Engineer: The target is holo-[acyl-carrier-protein] synthase from Bacillota: MYKIGVDMTTVSRIEKSSEKPNFLAHVFTQRELDAFYHRDKPKFASLAANFAAKEAFSKALGTGIRAFGFNDVEILRDELGAPYFNFYGKAAEIVSLGGYSAQVSLSHEGDTAIAMVLLEKTKNIINL

The starting design is a 64-residue minibinder: MLVEEYIKAAIEDLKDEFASMTETDMQFASFDIAVDLDPDGYLTPDEVNKARVKAYDKLEELQQ

This is the structural model for those sequences.
């Protein structure tokens, strides 16, 4: 069974909100912040794409943004630059209990970042 | 402090913008409200997240 979510975020919105103390820390994990700073400046396009991915994940799951905190969902890049998820807290519980695997694709152009999330439910607990 | 009264007051300041707010607008506003509730960092991450969700729910309610 597959579920899809998509979301778009404006890069300049992330940058404007980052002017508030603690906004970035409430939205992103420390590893995301560490990975997406260059010379002490946030890579706002990358952070906006990650924000869109967290939203797209919640849409794909169907639970909405209420089921977990934004920093329970972490998006990093592998050695080839491909995005991948890590889950913590309540998001990890939902993914584990639901038997989901999650894939994510990101893109940005100009001031727009987009994320698409594909969830696959590979485990069925029924009849075990 | 009554978190729900603070949220209501902060949302009242946005009253003229409710009809034009997208889902993304409401999400950013809910974070702004939650972050402003705890400028000194006394709340736990869970408490801040609960405030964000309450603010989002209220904004969504007012759009209906």
């Amino acid at each position: 069974m597959y579920k899809i979510g998509v979301d778009m975020t404006t890069v300049s919105r992330i940058e404007k909100s980052s002017e508030k103390p603690n906004f970035l820390a409430h939205v992103f994990t420390q590893r995301e912040l560490d990975a997406f700073y260059h010379r002490d400046k946030p890579k706002f396009a990358s952070l906006a794409a990650n924000f869109a991915a967290k939203e797209a994940f919640s849409k794909a799951l169907g639970t909405g943004i209420r089921a977990f905190g934004f920093n329970d969902v972490e998006i990093l890049r592998d050695e080839l630059g491909a995005p991948y998820f890590n889950f913590y807290g309540k998001a990890a519980e939902i993914v584990s209990l639901g038997g989901y695997s999650a894939q994510v694709s990101l893109s940005h152009e100009g001031d727009t970042a987009i994320a698409m999330v594909l969830l696959e439910k590979t485990k069925n607990i029924i009849n075990l | 402090m009554l978190v729900e009264e603070y949220i209501k007051a902060a949302i009242e300041d946005l009253k003229d913008e409710f009809a034009s707010m997208t889902e993304t607008d409401m999400q950013f506003a809910s974070f702004d409200i939650a972050v402003d509730l705890d400028p000194d960092g006394y709340l736990t991450p869970d408490e801040v997240n609960k405030a964000r969700v309450k603010a989002y729910d209220k904004l969504e309610e007012l759009q209906q």

What is the site like?

Analyst: It is largely helical, with some loops. The target offers hydrophobic side chains such as I14, F23, F51, I65 and F70, along with polar and charged ones such as R13, S17, K20, H26 and R66. Every structure and binding outcome here is a prediction from modeled complexes, not a measurement. The starting design has no dependable placement on the target.

Engineer: We begin with D57E, in the binder's third helix. What happens?

Analyst: Predicted binding is essentially unchanged. The longer side chain keeps the negative charge, and neither version docks convincingly. The starting design remains the parent, the best so far and the basis for the next round.

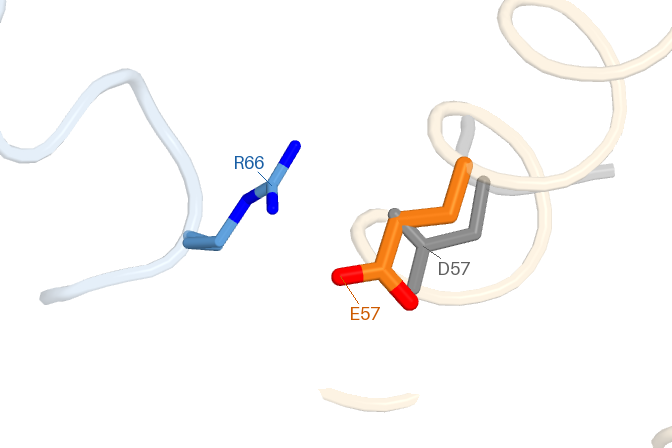
Binder edit D57E near target R66, with the old side chain in gray, the new one in orange and the target in blue. Dashes in these pictures mark polar contacts in a single prediction; the text goes by what most predictions agree on, which may be fewer bonds.

Engineer: What about S30A and F31M in the second helix, with P45D in the third?

Analyst: This ranks better and becomes the parent. The binder now has a defined pose. Its M31 nestles against target F23, H26, V27 and F70, and its D45 hydrogen-bonds to target H26 and N71, while A30 makes no lasting contact. Flexible methionine may fit that patch better than a rigid ring, and aspartate accepts hydrogen bonds that proline's side chain cannot, but the edits share the credit.

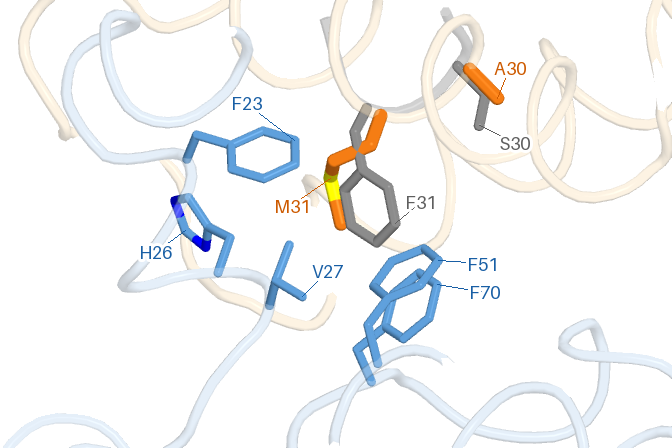
Binder edits F31M and S30A, with target F23, H26, V27, F51 and F70.

Engineer: And M31F, D45P and N49E?

Analyst: Predicted binding is reduced, so the parent stays. The binder's M31 and D45 contacts go, as does N49's with target G69, and the pose becomes uncertain. That fits a role for M31 or D45, though the new glutamate could also be responsible.

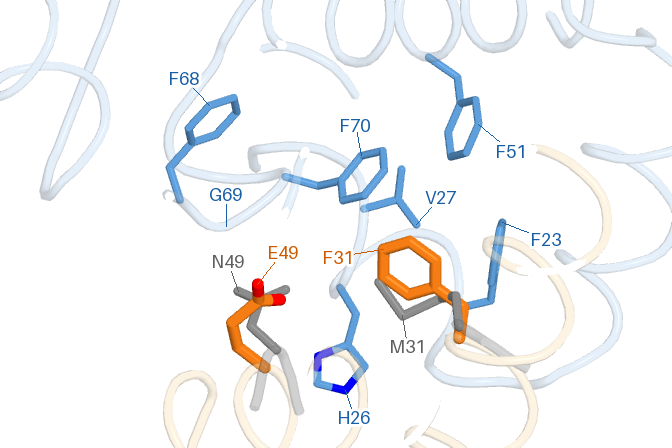
Binder edits M31F and N49E, with target F23, H26, V27, F51 and F68 to F70.

Engineer: How do D45W and Y56Q fare, both in the third helix?

Analyst: The pair ranks worse and is dropped. Tryptophan cannot copy aspartate's bonding to target H26 and N71, and glutamine removes a ring that lay against target R66. Either loss might explain why no reliable pose remains.

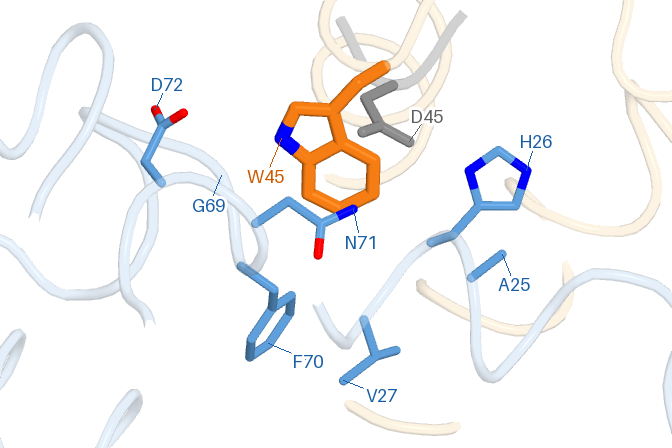
Binder edit D45W, with target A25 to V27 and G69 to D72.

Engineer: Next come Q27I and R52F.

Analyst: This is expected to be a stronger binder, and both edits carry forward. Binder Q27 touched target E55, whereas isoleucine also reaches F51, I65 and F70. Binder R52 hydrogen-bonded to the backbone of target I65 and F68. Phenylalanine gives that up but still rests on I65 and F70. The binder's P39 backbone also gains a hydrogen bond to target N22. Together, the nonpolar replacements probably suit this greasy patch better.

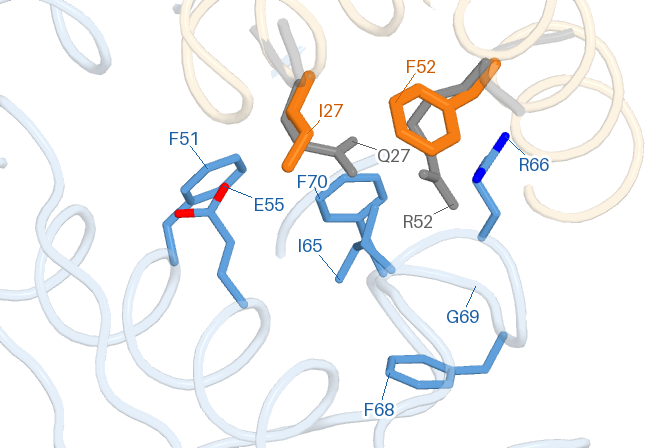
Binder edits Q27I and R52F, with target F51, E55, I65, R66 and F68 to F70.

Engineer: What do D45E, V53A and E60P do to the third helix?

Analyst: They are predicted to be damaging, and none is kept. Binder E45 only grazes target N71, without aspartate's hydrogen bonds. A53 hardly reaches target R66, where valine packed, and P60 forfeits a salt bridge to that arginine and may distort the helix. Contacts shift elsewhere too: binder T24 gains hydrogen bonds, but E23 nears the like-charged target D7. No single cause stands out.

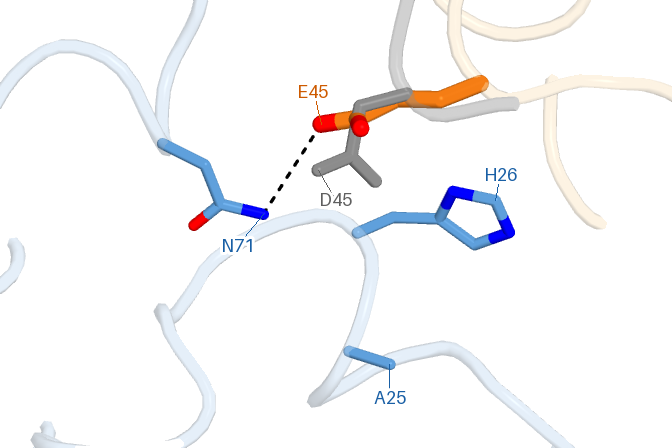
Binder edit D45E, with target A25, H26 and N71.

Engineer: What about D32Y alone, in the second helix?

Analyst: Predicted binding is improved, making this the new parent. Aspartate formed a salt bridge with target R13, hydrogen-bonded to S17 and touched K20. Tyrosine loses the bridge, keeps the hydrogen bond and lies against S17, K20 and F23. Nearby, binder F28 trades target T9 for S17, and I27 leaves target F51 and E55. The ring's broader packing apparently outweighs the losses.

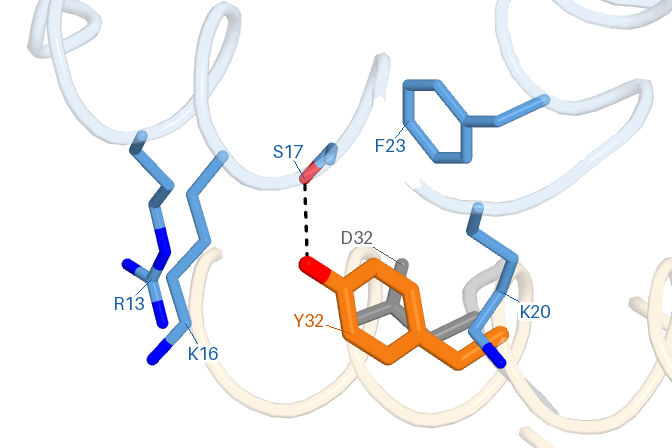
Binder edit D32Y, with target R13, K16, S17, K20 and F23.

Engineer: And A9K, M26L and D57N, one in each helix?

Analyst: They are predicted to be tolerated, with no gain, so the parent stands. Binder positions 9 and 26 make no steady contact before or after. At 57, a salt bridge with target R66 becomes a hydrogen bond, suggesting that the charge is dispensable.

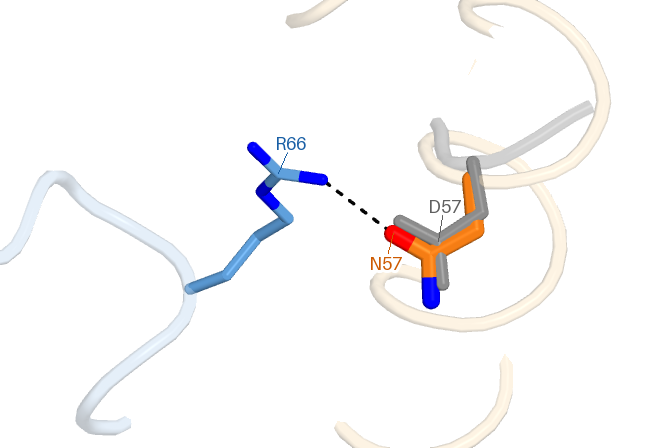
Binder edit D57N beside target R66.

Engineer: Does K58L, in the third helix, change anything?

Analyst: It ranks about the same and is not adopted. Neither lysine nor leucine engages the target here.

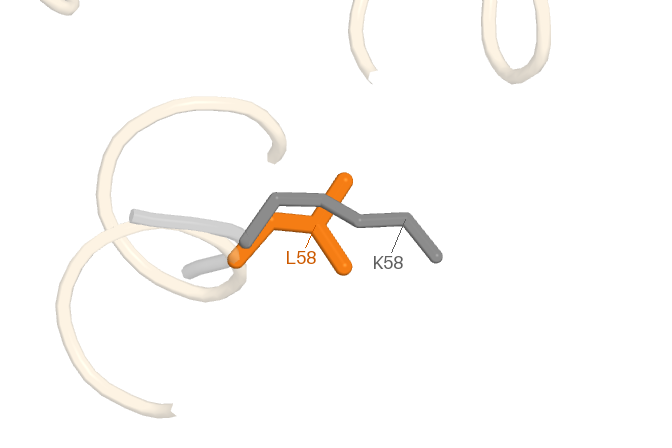
Binder edit K58L, with no target residue close enough to draw.

Engineer: How about F28Y, Y32V and D36Y, along the second helix?

Analyst: Predicted binding is sharply reduced, and the parent stays. Binder F28 sat among target R13, I14, S17, F23 and F51, Y32 covered S17, K20 and F23, and D36 made a salt bridge with K20. The variant has no trustworthy pose. A hydroxyl in a largely hydrophobic pocket, a missing ring and a lost charge could each contribute.

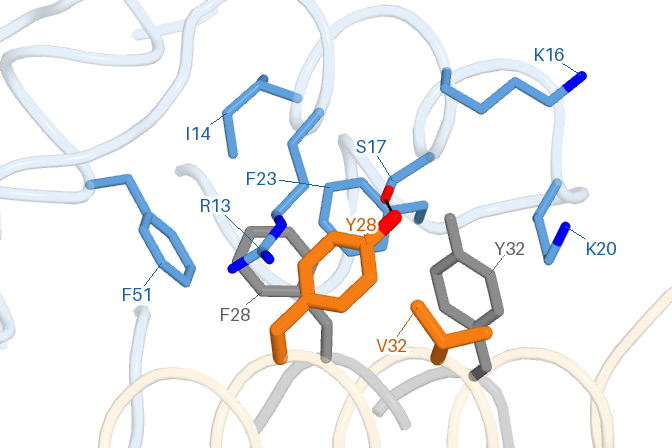
Binder edits F28Y and Y32V, with target R13, I14, K16, S17, K20, F23 and F51.

Engineer: And I27P, V35E and D57F?

Analyst: This ranks far worse and is discarded, as the binder no longer settles in place. Proline may disrupt the second helix where I27 met target I65. Glutamate puts a charge where V35 lay against target K20, F23 and H26, and phenylalanine cannot form a salt bridge with target R66. Their effects cannot be separated.

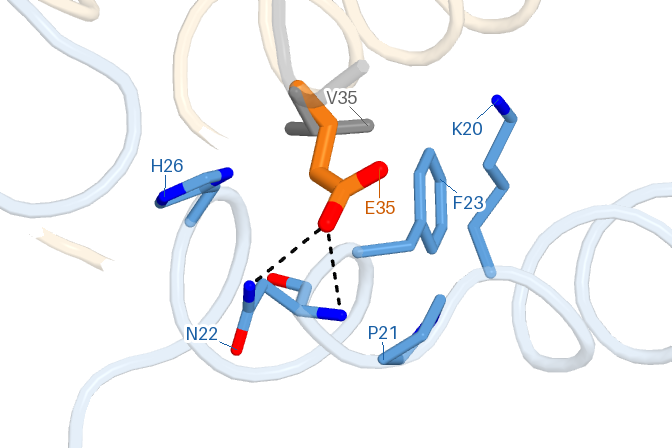
Binder edit V35E, with target K20 to F23 and H26.

Engineer: What does F18L do, in the first helix?

Analyst: It is predicted to be advantageous and joins the parent. Neither side chain has a steady target contact, so the interface does not explain it. Leucine might pack better within the binder, but that is a guess.

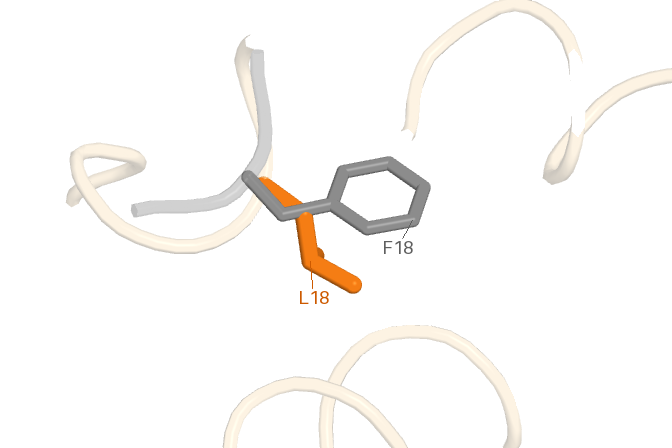
Binder edit F18L, with no target residue close enough to draw.

Engineer: What about F28N?

Analyst: That is expected to be a much weaker binder, so phenylalanine stays. Asparagine still touches target R13 and hydrogen-bonds to S17, but abandons I14, F23 and F51. Neighbors suffer too: binder M31 loses target H26, and Y32 loses its hydrogen bond to S17 and its contact with F23. This lone edit suggests that the ring anchors the second helix.

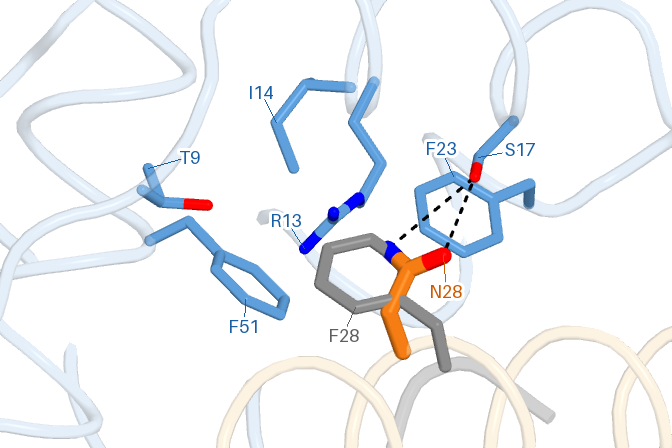
Binder edit F28N, with target T9, R13, I14, S17, F23 and F51.

Engineer: How does L2T, in the binder's opening loop, fare with D57N and K58L?

Analyst: The combination ranks better, and all three are kept. Binder positions 2 and 58 stay clear of the target, and N57 again swaps the salt bridge to target R66 for a hydrogen bond. These contacts do not account for the gain. D57N and K58L each appeared in neutral rounds, but L2T is untested alone and cannot take sole credit.

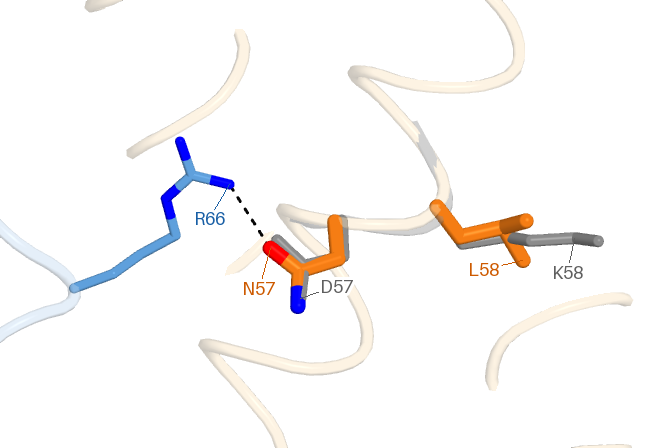
Binder edits D57N and K58L, with target R66.

Engineer: And Y42D, in the loop before the third helix?

Analyst: Predicted binding is about unchanged, and the parent keeps tyrosine. Neither residue makes a sustained contact with the target.

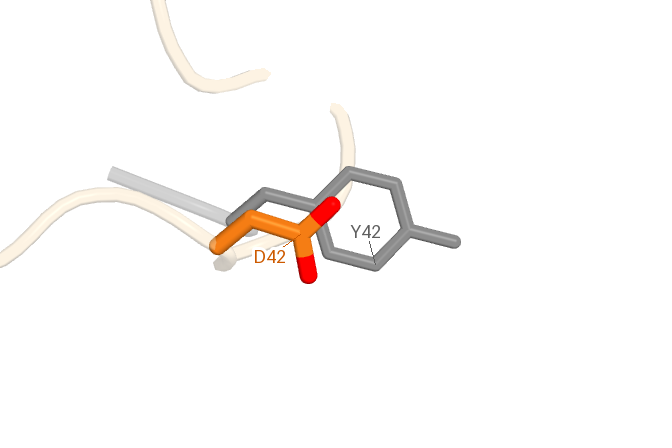
Binder edit Y42D, with no target residue close enough to draw.

Engineer: What happens with Y56K?

Analyst: It is predicted to be very damaging and is rejected. Tyrosine lay against target R66, while lysine brings a positive charge close to it. Binder I27 also loses target I65. Repulsion and lost ring packing probably both matter, and the earlier Y56Q variant, though it carried another edit, fits a need for the ring.

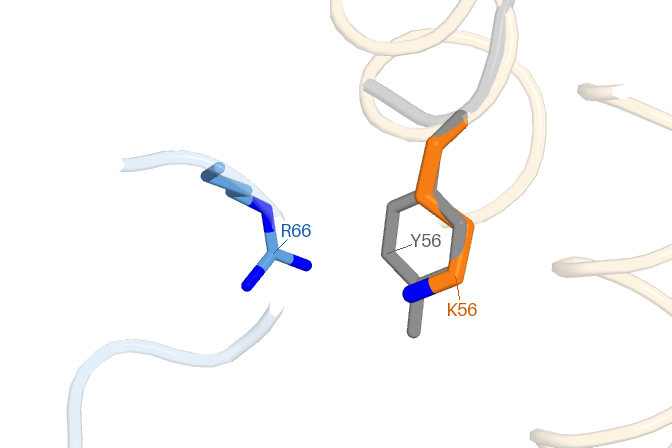
Binder edit Y56K beside target R66.

Engineer: Which design is best overall?

Analyst: The one carrying L2T, F18L, Q27I, S30A, F31M, D32Y, P45D, R52F, D57N and K58L. It ranks far better than the start and has a confidently predicted interface.

Its sequence is: MTVEEYIKAAIEDLKDELASMTETDMIFAAMYIAVDLDPDGYLTDDEVNKAFVKAYNLLEELQQ

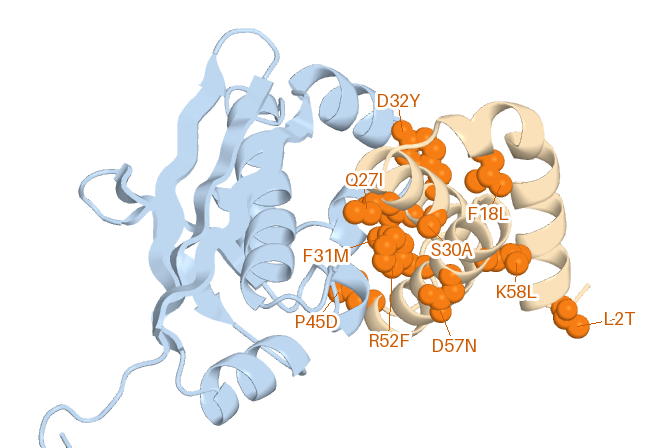
The final complex, with the target in pale blue, the binder in pale orange and side chains that differ from the start as orange spheres.

Engineer: So what does this target want from a binder?

Analyst: The predictions favor a hydrophobic center supplied by the second and third helices. Binder F28 covers target I14, F23 and F51, M31 and V35 meet target F23 and H26, and I27 and F52 lie on target I65. Tyrosine is favored at binder 32, against target S17, K20 and F23, and at 56, against target R66. Single edits give the clearest support for the rings at 28, 32 and 56.

Around that center, the best model has binder D25 and D36 paired with target R13 and K20, D45 hydrogen-bonded to target H26 and N71, and V53, N57 and E60 around target R66.

The predictions argue most clearly against a small polar residue at binder 28 and a positive charge at 56. Less certainly, since these came in groups, they disfavor proline at 27 or 60, glutamate at 35 and replacing the aspartate at 45.